The target is a tail assembly chaperone.

Target sequence: MASFSLDDIRAAAERKYGSTDIEFGGETVRLLNPLRLSKARRDELLAIQDQLGKDEADQAAVMAEAIRCVAESAGAAEKLLKEVGDDLAILAEIFGHYGSSTQAGEASASQG

Starting minibinder: DNSGEAKESRKKFKKLMKELKKAFRKALERGDPNPDFDFEEVRKLPGEYAAQIALQYFFYFVKLQLKFN

Modelled complex:
């Protein structure tokens, strides 16, 4: 029977559930696949989702909080969010790309 | 000056939001981690509408991934 090292298992997970990488100004912000998030971060996303249903919700602020939750590095995320500001069109593209990039990684790993 | 364009954008937004909710419901029924939703039409909306759909899409997508992955 073949066995795999923990490093081999980690590499397989990274191939299937890879991050979405956003590059700007020599920086790279890695947005983690939902399956790579800690339980605490997943719970935080649910709490942020509850904010969306309120009339006074600030969309840019909610989107920024969601990006912080999925970002590997808080410092890199803050730099990205400072650059983007409240540009809702750019924020929307980040989420669209996150979804499509995540799905592409899953499909690629399945066809091997 | 063009309230017709504003009405058209709002109609597109409502239609796309309905399509997103439907895609999410169908994905739930099928146990599919990936909703069948085309983001290309979202990109044609004004940023405020695009952001609302993108944010809802993000949360639906995360939920499906965690539930059915």

All structures and binding effects described here are computed, and it would take experiments to confirm them.

The first mutant was Phe61→Val, in the binder's third helix, where the phenylalanine lay against target Gly99, Thr102 and Gln103. Predicted affinity rose, and the mutation was kept. Valine reached the same residues, while binder Pro35 gained packing and a backbone hydrogen bond with target Gln103, and binder Tyr57 reached target Gly96. A smaller side chain probably let the neighbouring parts of the binder settle closer.

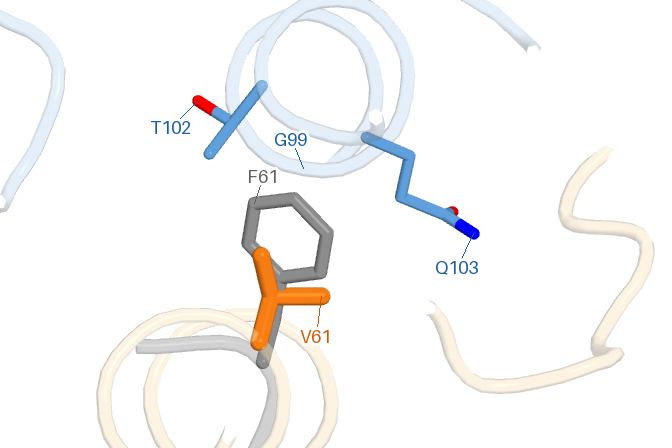
Phe61→Val, with the old side chain in gray, the new one in orange, and target Gly99, Thr102 and Gln103 in blue. Here and below, any dashes link polar atoms that lie close in one sampled model; a bond that most other predictions lack is treated as absent in the text.

Asn34→Tyr changed a binder loop residue that touched target Gln103 and hydrogen-bonded to the backbone of target Ala104. This mutant was predicted to bind worse than the best design so far. Tyrosine still touched Gln103 but made no hydrogen bond, and binder Pro35 lost its packing there, suggesting that the bulky ring disturbed the loop.

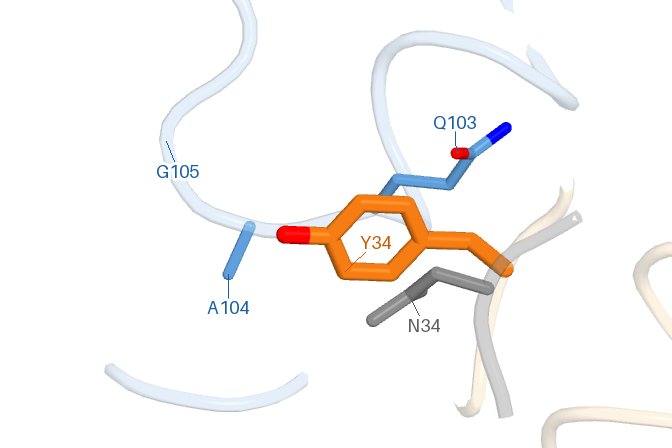
Asn34→Tyr beside target Gln103, Ala104 and Gly105.

In Phe39→Leu/Ala50→Leu, the second-helix phenylalanine had rested on target Gly96, and the third-helix alanine had only grazed target Ala92. Predicted affinity fell sharply. Leu39 found no stable contact, Leu50 added nothing, and the binder loop at positions 34 and 35 let go of target Gln103. Glycine leaves a flat patch on a helix that a ring may cover better than leucine, although either mutation could have contributed.

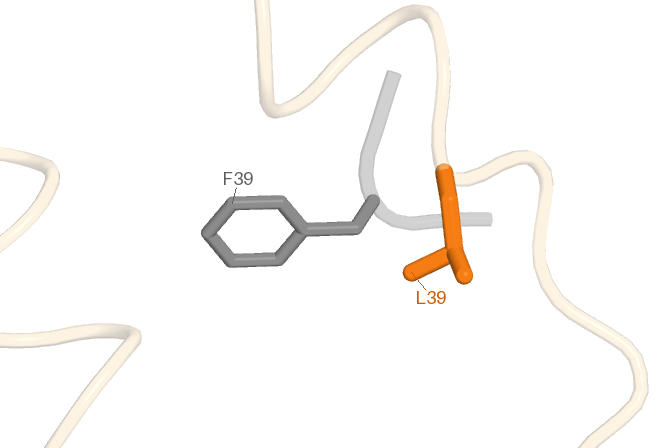
Phe39→Leu, with the old binder laid onto the new pose and no target residue near enough to draw.

Glu48→Phe replaced a third-helix glutamate that packed against target Leu88. Predicted affinity was much lower. The ring only skimmed target Glu56, Gln59 and Leu88, and binder Pro35 lost its hydrogen bond to target Gln103. The site may be too exposed to reward a large hydrophobic group.

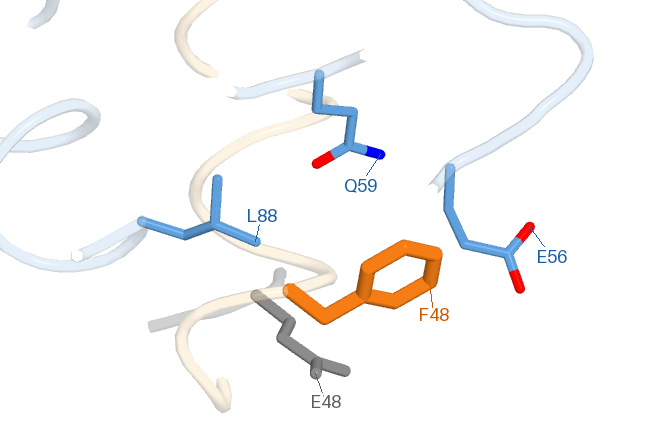
Glu48→Phe near target Glu56, Gln59 and Leu88.

Arg43→Asp reversed the charge of a second-helix residue that lay against target Glu93 and formed a salt bridge with it. The mutation was predicted to be strongly deleterious. The mutant could not be placed reliably on the target, so its contacts are unknown. A short, negative side chain would presumably both break the salt bridge and repel the glutamate.

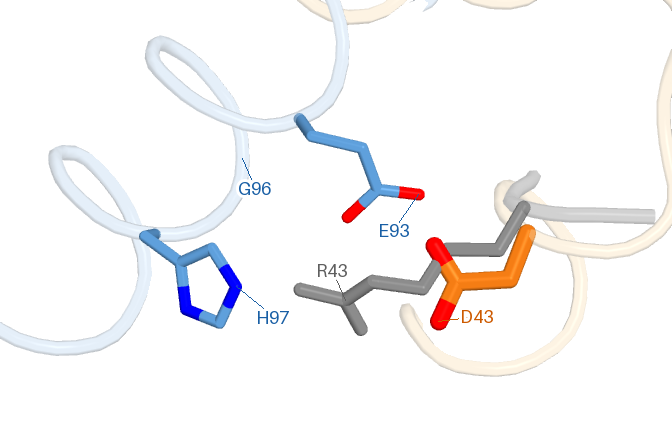
Arg43→Asp laid onto the earlier design's pose, with target Glu93, Gly96 and His97.

Gln65→Leu altered a residue late in the third helix that touched target Pro34 and Thr102. Predicted affinity fell. Leucine kept Pro34 but exchanged Thr102 for target Leu35, and binder Tyr57, Phe58 and Val61 each lost some packing. Favoring the hydrophobic side of this site may have shifted the helix.

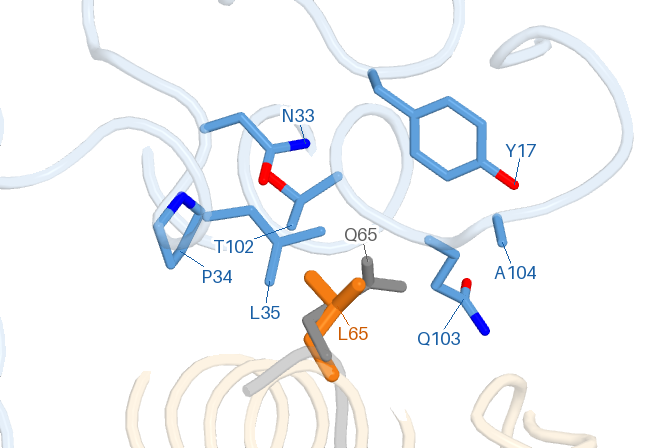
Gln65→Leu among target residues including Pro34, Leu35 and Thr102.

Next came Leu55→Tyr, at a third-helix position surrounded by target Leu52, Val62, Met63 and Phe95. Predicted affinity was higher, and Tyr55 joined Val61 in the best design so far. Tyrosine retained those hydrophobic partners and added a hydrogen bond to the backbone of target Ile48, although binder Pro35 lost its bond to target Gln103. The likely advantage was a side chain that could both fill the pocket and satisfy a polar backbone group.

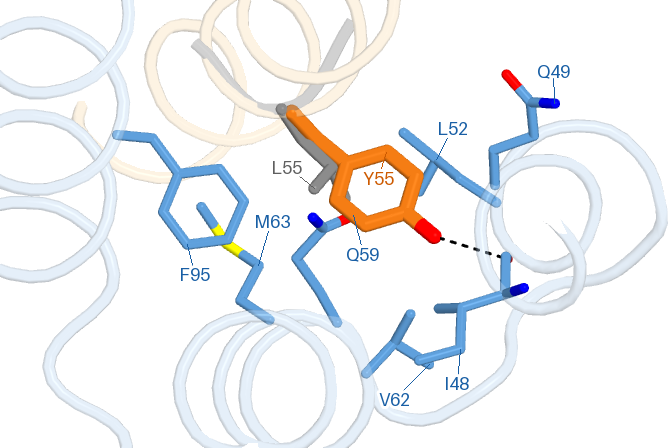
Leu55→Tyr with surrounding target residues, including Ile48, Leu52, Val62, Met63 and Phe95.

Gln52→Lys involved a third-helix glutamine in light contact with target Leu52 and Gln59. It was predicted to be neutral and was not kept. Lysine merely brushed Gln59, so the position was probably too peripheral to matter much.

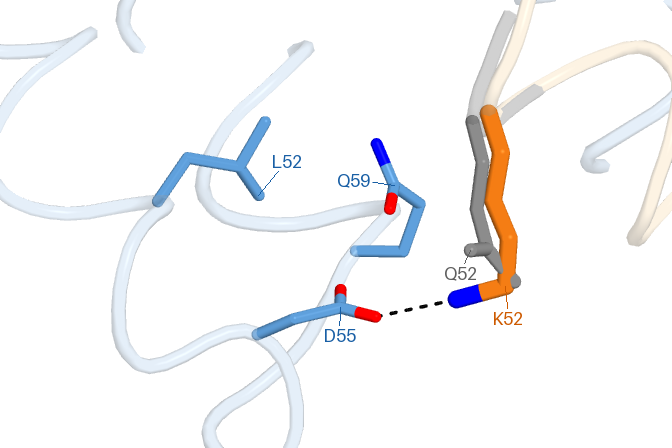
Gln52→Lys near target Leu52, Asp55 and Gln59.

Asn34→Lys/Pro35→Leu changed adjacent binder loop residues, both then packed against target Gln103. The mutant was predicted to bind better, and both mutations were carried forward. Lys34 sat loosely by target Gln103 and Ala104, while the backbone of Leu35 restored the hydrogen bond to Gln103. Binder Tyr55 lost contact with target Phe95. Removing proline's constraint may have helped the loop align, but neither mutation was tested alone.

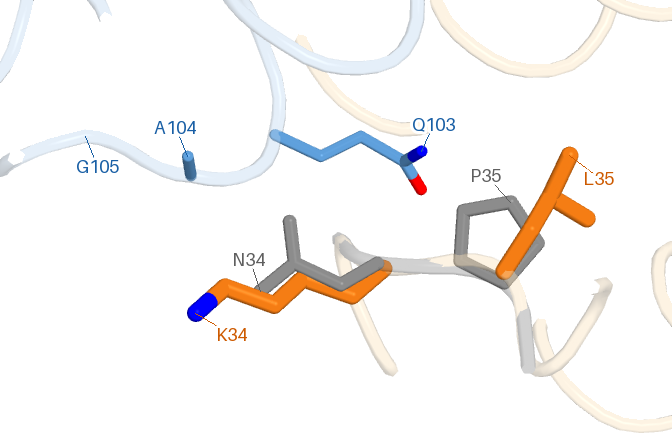
Asn34→Lys/Pro35→Leu alongside target Gln103, Ala104 and Gly105.

Ala50→Phe/Tyr55→Phe combined two third-helix mutations. The alanine had hardly reached target Ala92, while the tyrosine bonded to the target's Ile48 backbone and touched its Leu52, Val62 and Met63. Predicted affinity was lower than for the best design so far. Packing actually grew, with Phe50 covering target Ala89, Ala92 and Glu93, and Phe55 adding target Ala66 and Phe95. However, the Ile48 hydrogen bond disappeared, as did one from binder Tyr57 to target Ser100. These polar losses may have outweighed the packing, though the two mutations' effects cannot be separated.

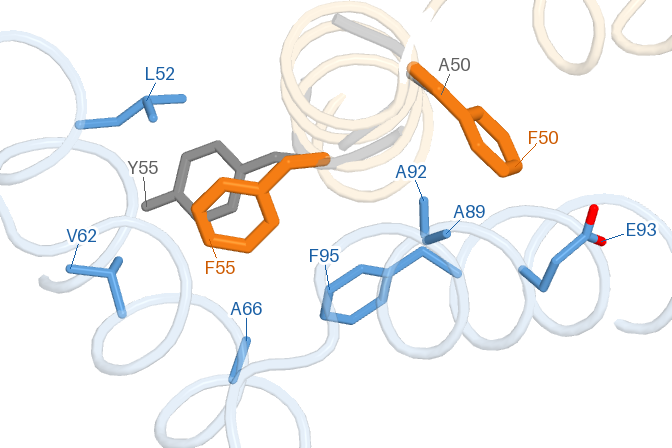
Ala50→Phe/Tyr55→Phe with target residues including Leu52, Val62, Ala92, Glu93 and Phe95.

In Gly47→Ala/Gln52→Lys, both original third-helix residues made only faint contacts, glycine with target Leu88 and Ala89, and glutamine with target Gln59. Predicted affinity was essentially unchanged, and the pair was left behind. Alanine packed more fully against Leu88 and Ala89, apparently to little effect, and lysine stayed at the margin.

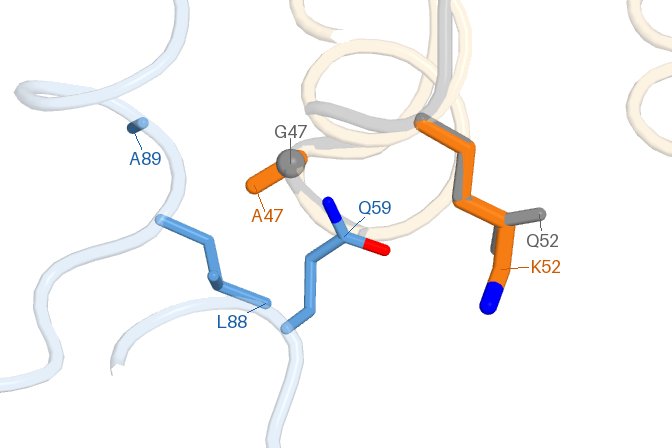
Gly47→Ala/Gln52→Lys with target Gln59, Leu88 and Ala89.

Arg10→Met/Gly47→Ala paired the same glycine mutation with one in the first helix, where arginine had no lasting contact with the target. The combination was predicted to be neutral and was not adopted. Met10 also stayed out of the interface, and Ala47 again met target Leu88 and Ala89.

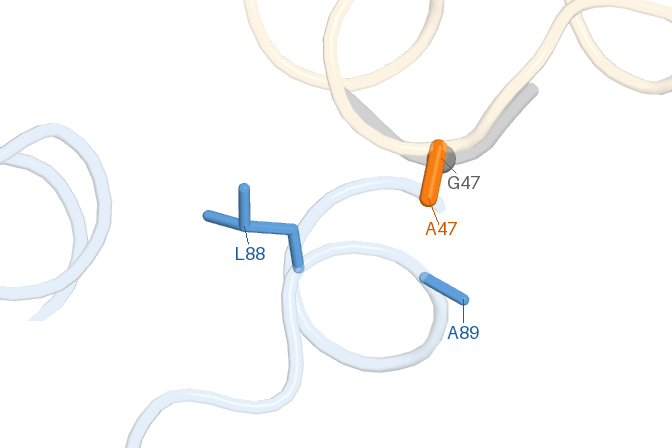
Gly47→Ala next to target Leu88 and Ala89.

Val61→Ser/Gln65→Ser put two small polar residues in the third helix. Valine had touched target Gly99, Thr102 and Gln103, and glutamine had touched Thr102. Predicted affinity fell. Ser61 kept Gly99 and hydrogen-bonded to Gln103, but Ser65 only grazed target Asn33, Pro34 and Leu35. Neither serine covered Thr102, a plausible cost of shrinking both side chains together.

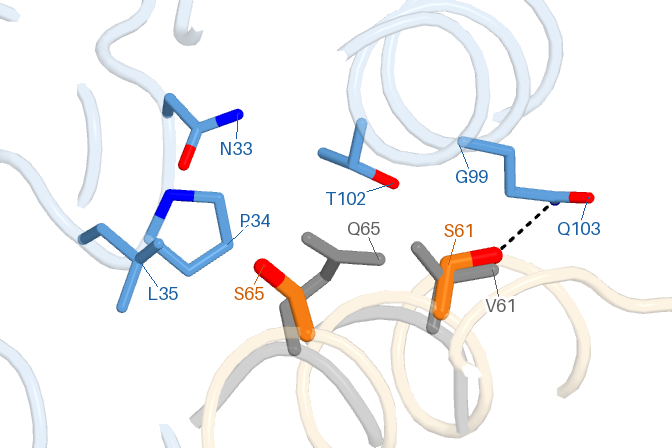
Val61→Ser/Gln65→Ser with target residues including Pro34, Gly99, Thr102 and Gln103.

Gln52→Lys was then tried alone on the design with the new loop, where glutamine still skimmed target Gln59. Predicted affinity held steady, and glutamine stayed. Lysine made the same marginal contact and gained no salt bridge.

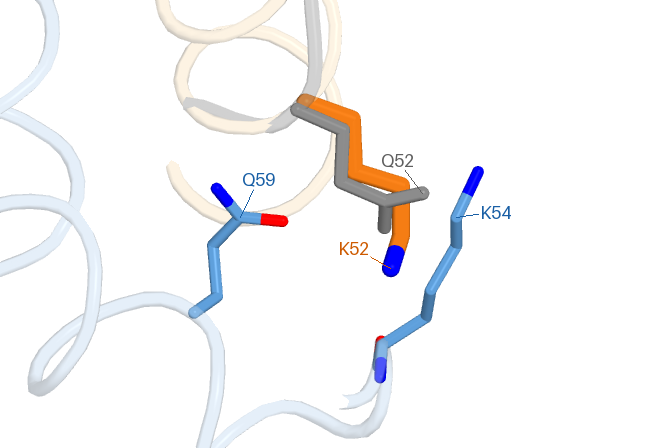
Gln52→Lys near target Lys54 and Gln59.

Val62→Leu/Asn69→Val changed a third-helix valine lying against target Pro34 and Leu45, and the binder's terminal asparagine, which rested on target Leu35. This mutant was predicted to bind far worse. Leu62 added target Leu46 and Val69 added target Tyr17, but binder Phe58 lost target Ala66, binder Phe59 lost target Ile48, and binder Lys63 lost its hydrogen bond to target Gln49. The new contacts may have displaced the middle of the helix, though which mutation was responsible is unclear.

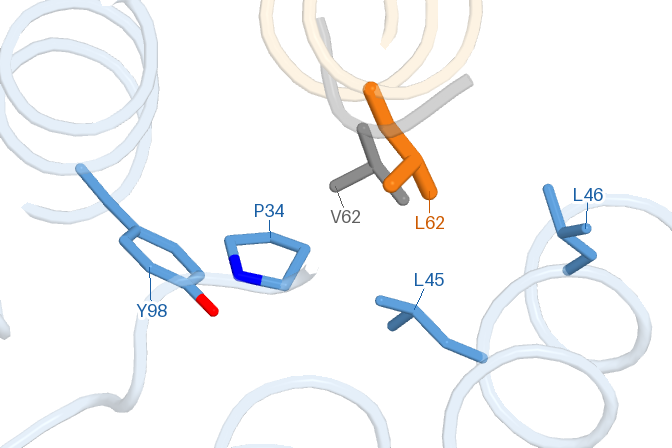
Val62→Leu among target Pro34, Leu45, Leu46 and Tyr98.

Phe39→Leu/Ala54→Val replaced the second-helix ring over target Gly96 and a third-helix alanine against target Ala92. Predicted affinity fell steeply. Leucine held on to Gly96 this time and valine added target Phe95, but binder Arg43 no longer packed against target Glu93, nor binder Tyr57 against Gly96. Either losing the ring or crowding a tight spot with valine could have changed how the helices sat.

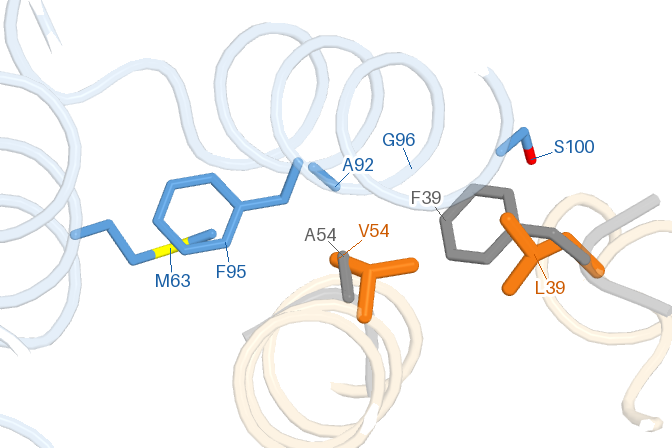
Phe39→Leu/Ala54→Val with target Met63, Ala92, Phe95, Gly96 and Ser100.

Gly47→Ala was tested by itself, at the glycine that lightly touched target Leu88 and Ala89. It was predicted to be neutral and was not retained. The added methyl group packed against both, but probably buried too little surface to matter.

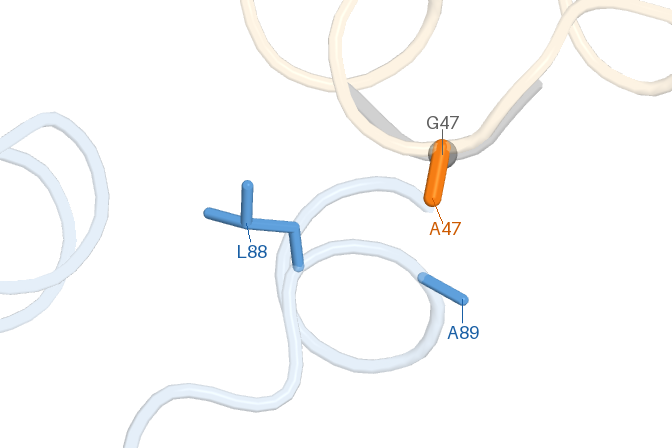
Gly47→Ala with target Leu88 and Ala89.

The best design overall carried Asn34→Lys/Pro35→Leu/Leu55→Tyr/Phe61→Val. Its predicted affinity was much higher than that of the starting design, and its interface was modelled with confidence.

Final sequence: DNSGEAKESRKKFKKLMKELKKAFRKALERGDPKLDFDFEEVRKLPGEYAAQIAYQYFFYVVKLQLKFN

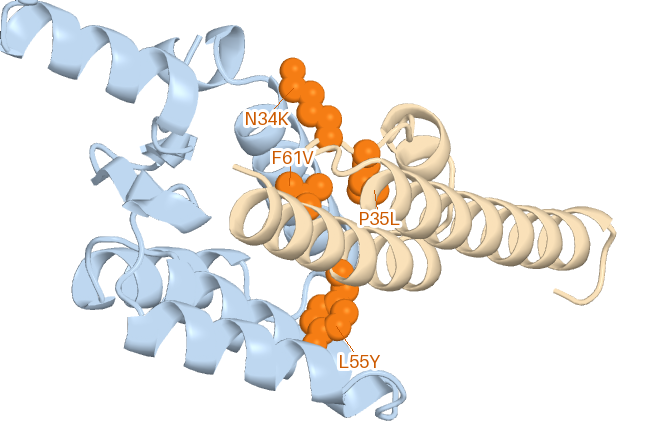
The whole final complex, with the target in pale blue, the binder in pale orange and the side chains that differ from the start as orange spheres.

Against this target, the predictions favor a largely hydrophobic third helix supported by well-placed hydrogen bonds. Binder Phe58 and Phe59 covered the surface around target Leu45 and Ala66, while binder Tyr57 bonded to target Ser100 and Gln103, and binder Lys63 to target Gln49, although none of these was varied. Among the tested binder positions, the predictions favor tyrosine at 55 to reach the target's Ile48 backbone, a compact valine at 61, arginine at 43 opposite target Glu93, and polar residues at 48 and 65, namely glutamate and glutamine. With less certainty, because the mutations came in pairs, they also favor the Lys34/Leu35 loop beside target Gln103, an aromatic ring at 39, alanine at 54 and valine at 62.

The substitutions tried at binder positions 10, 47 and 52 made little predicted difference. The predictions argue against a negative charge at 43, aromatic rings at 34 or 48, leucine at 65, serines at both 61 and 65, and extra hydrophobic bulk that gains local contacts at the expense of existing packing and hydrogen bonds.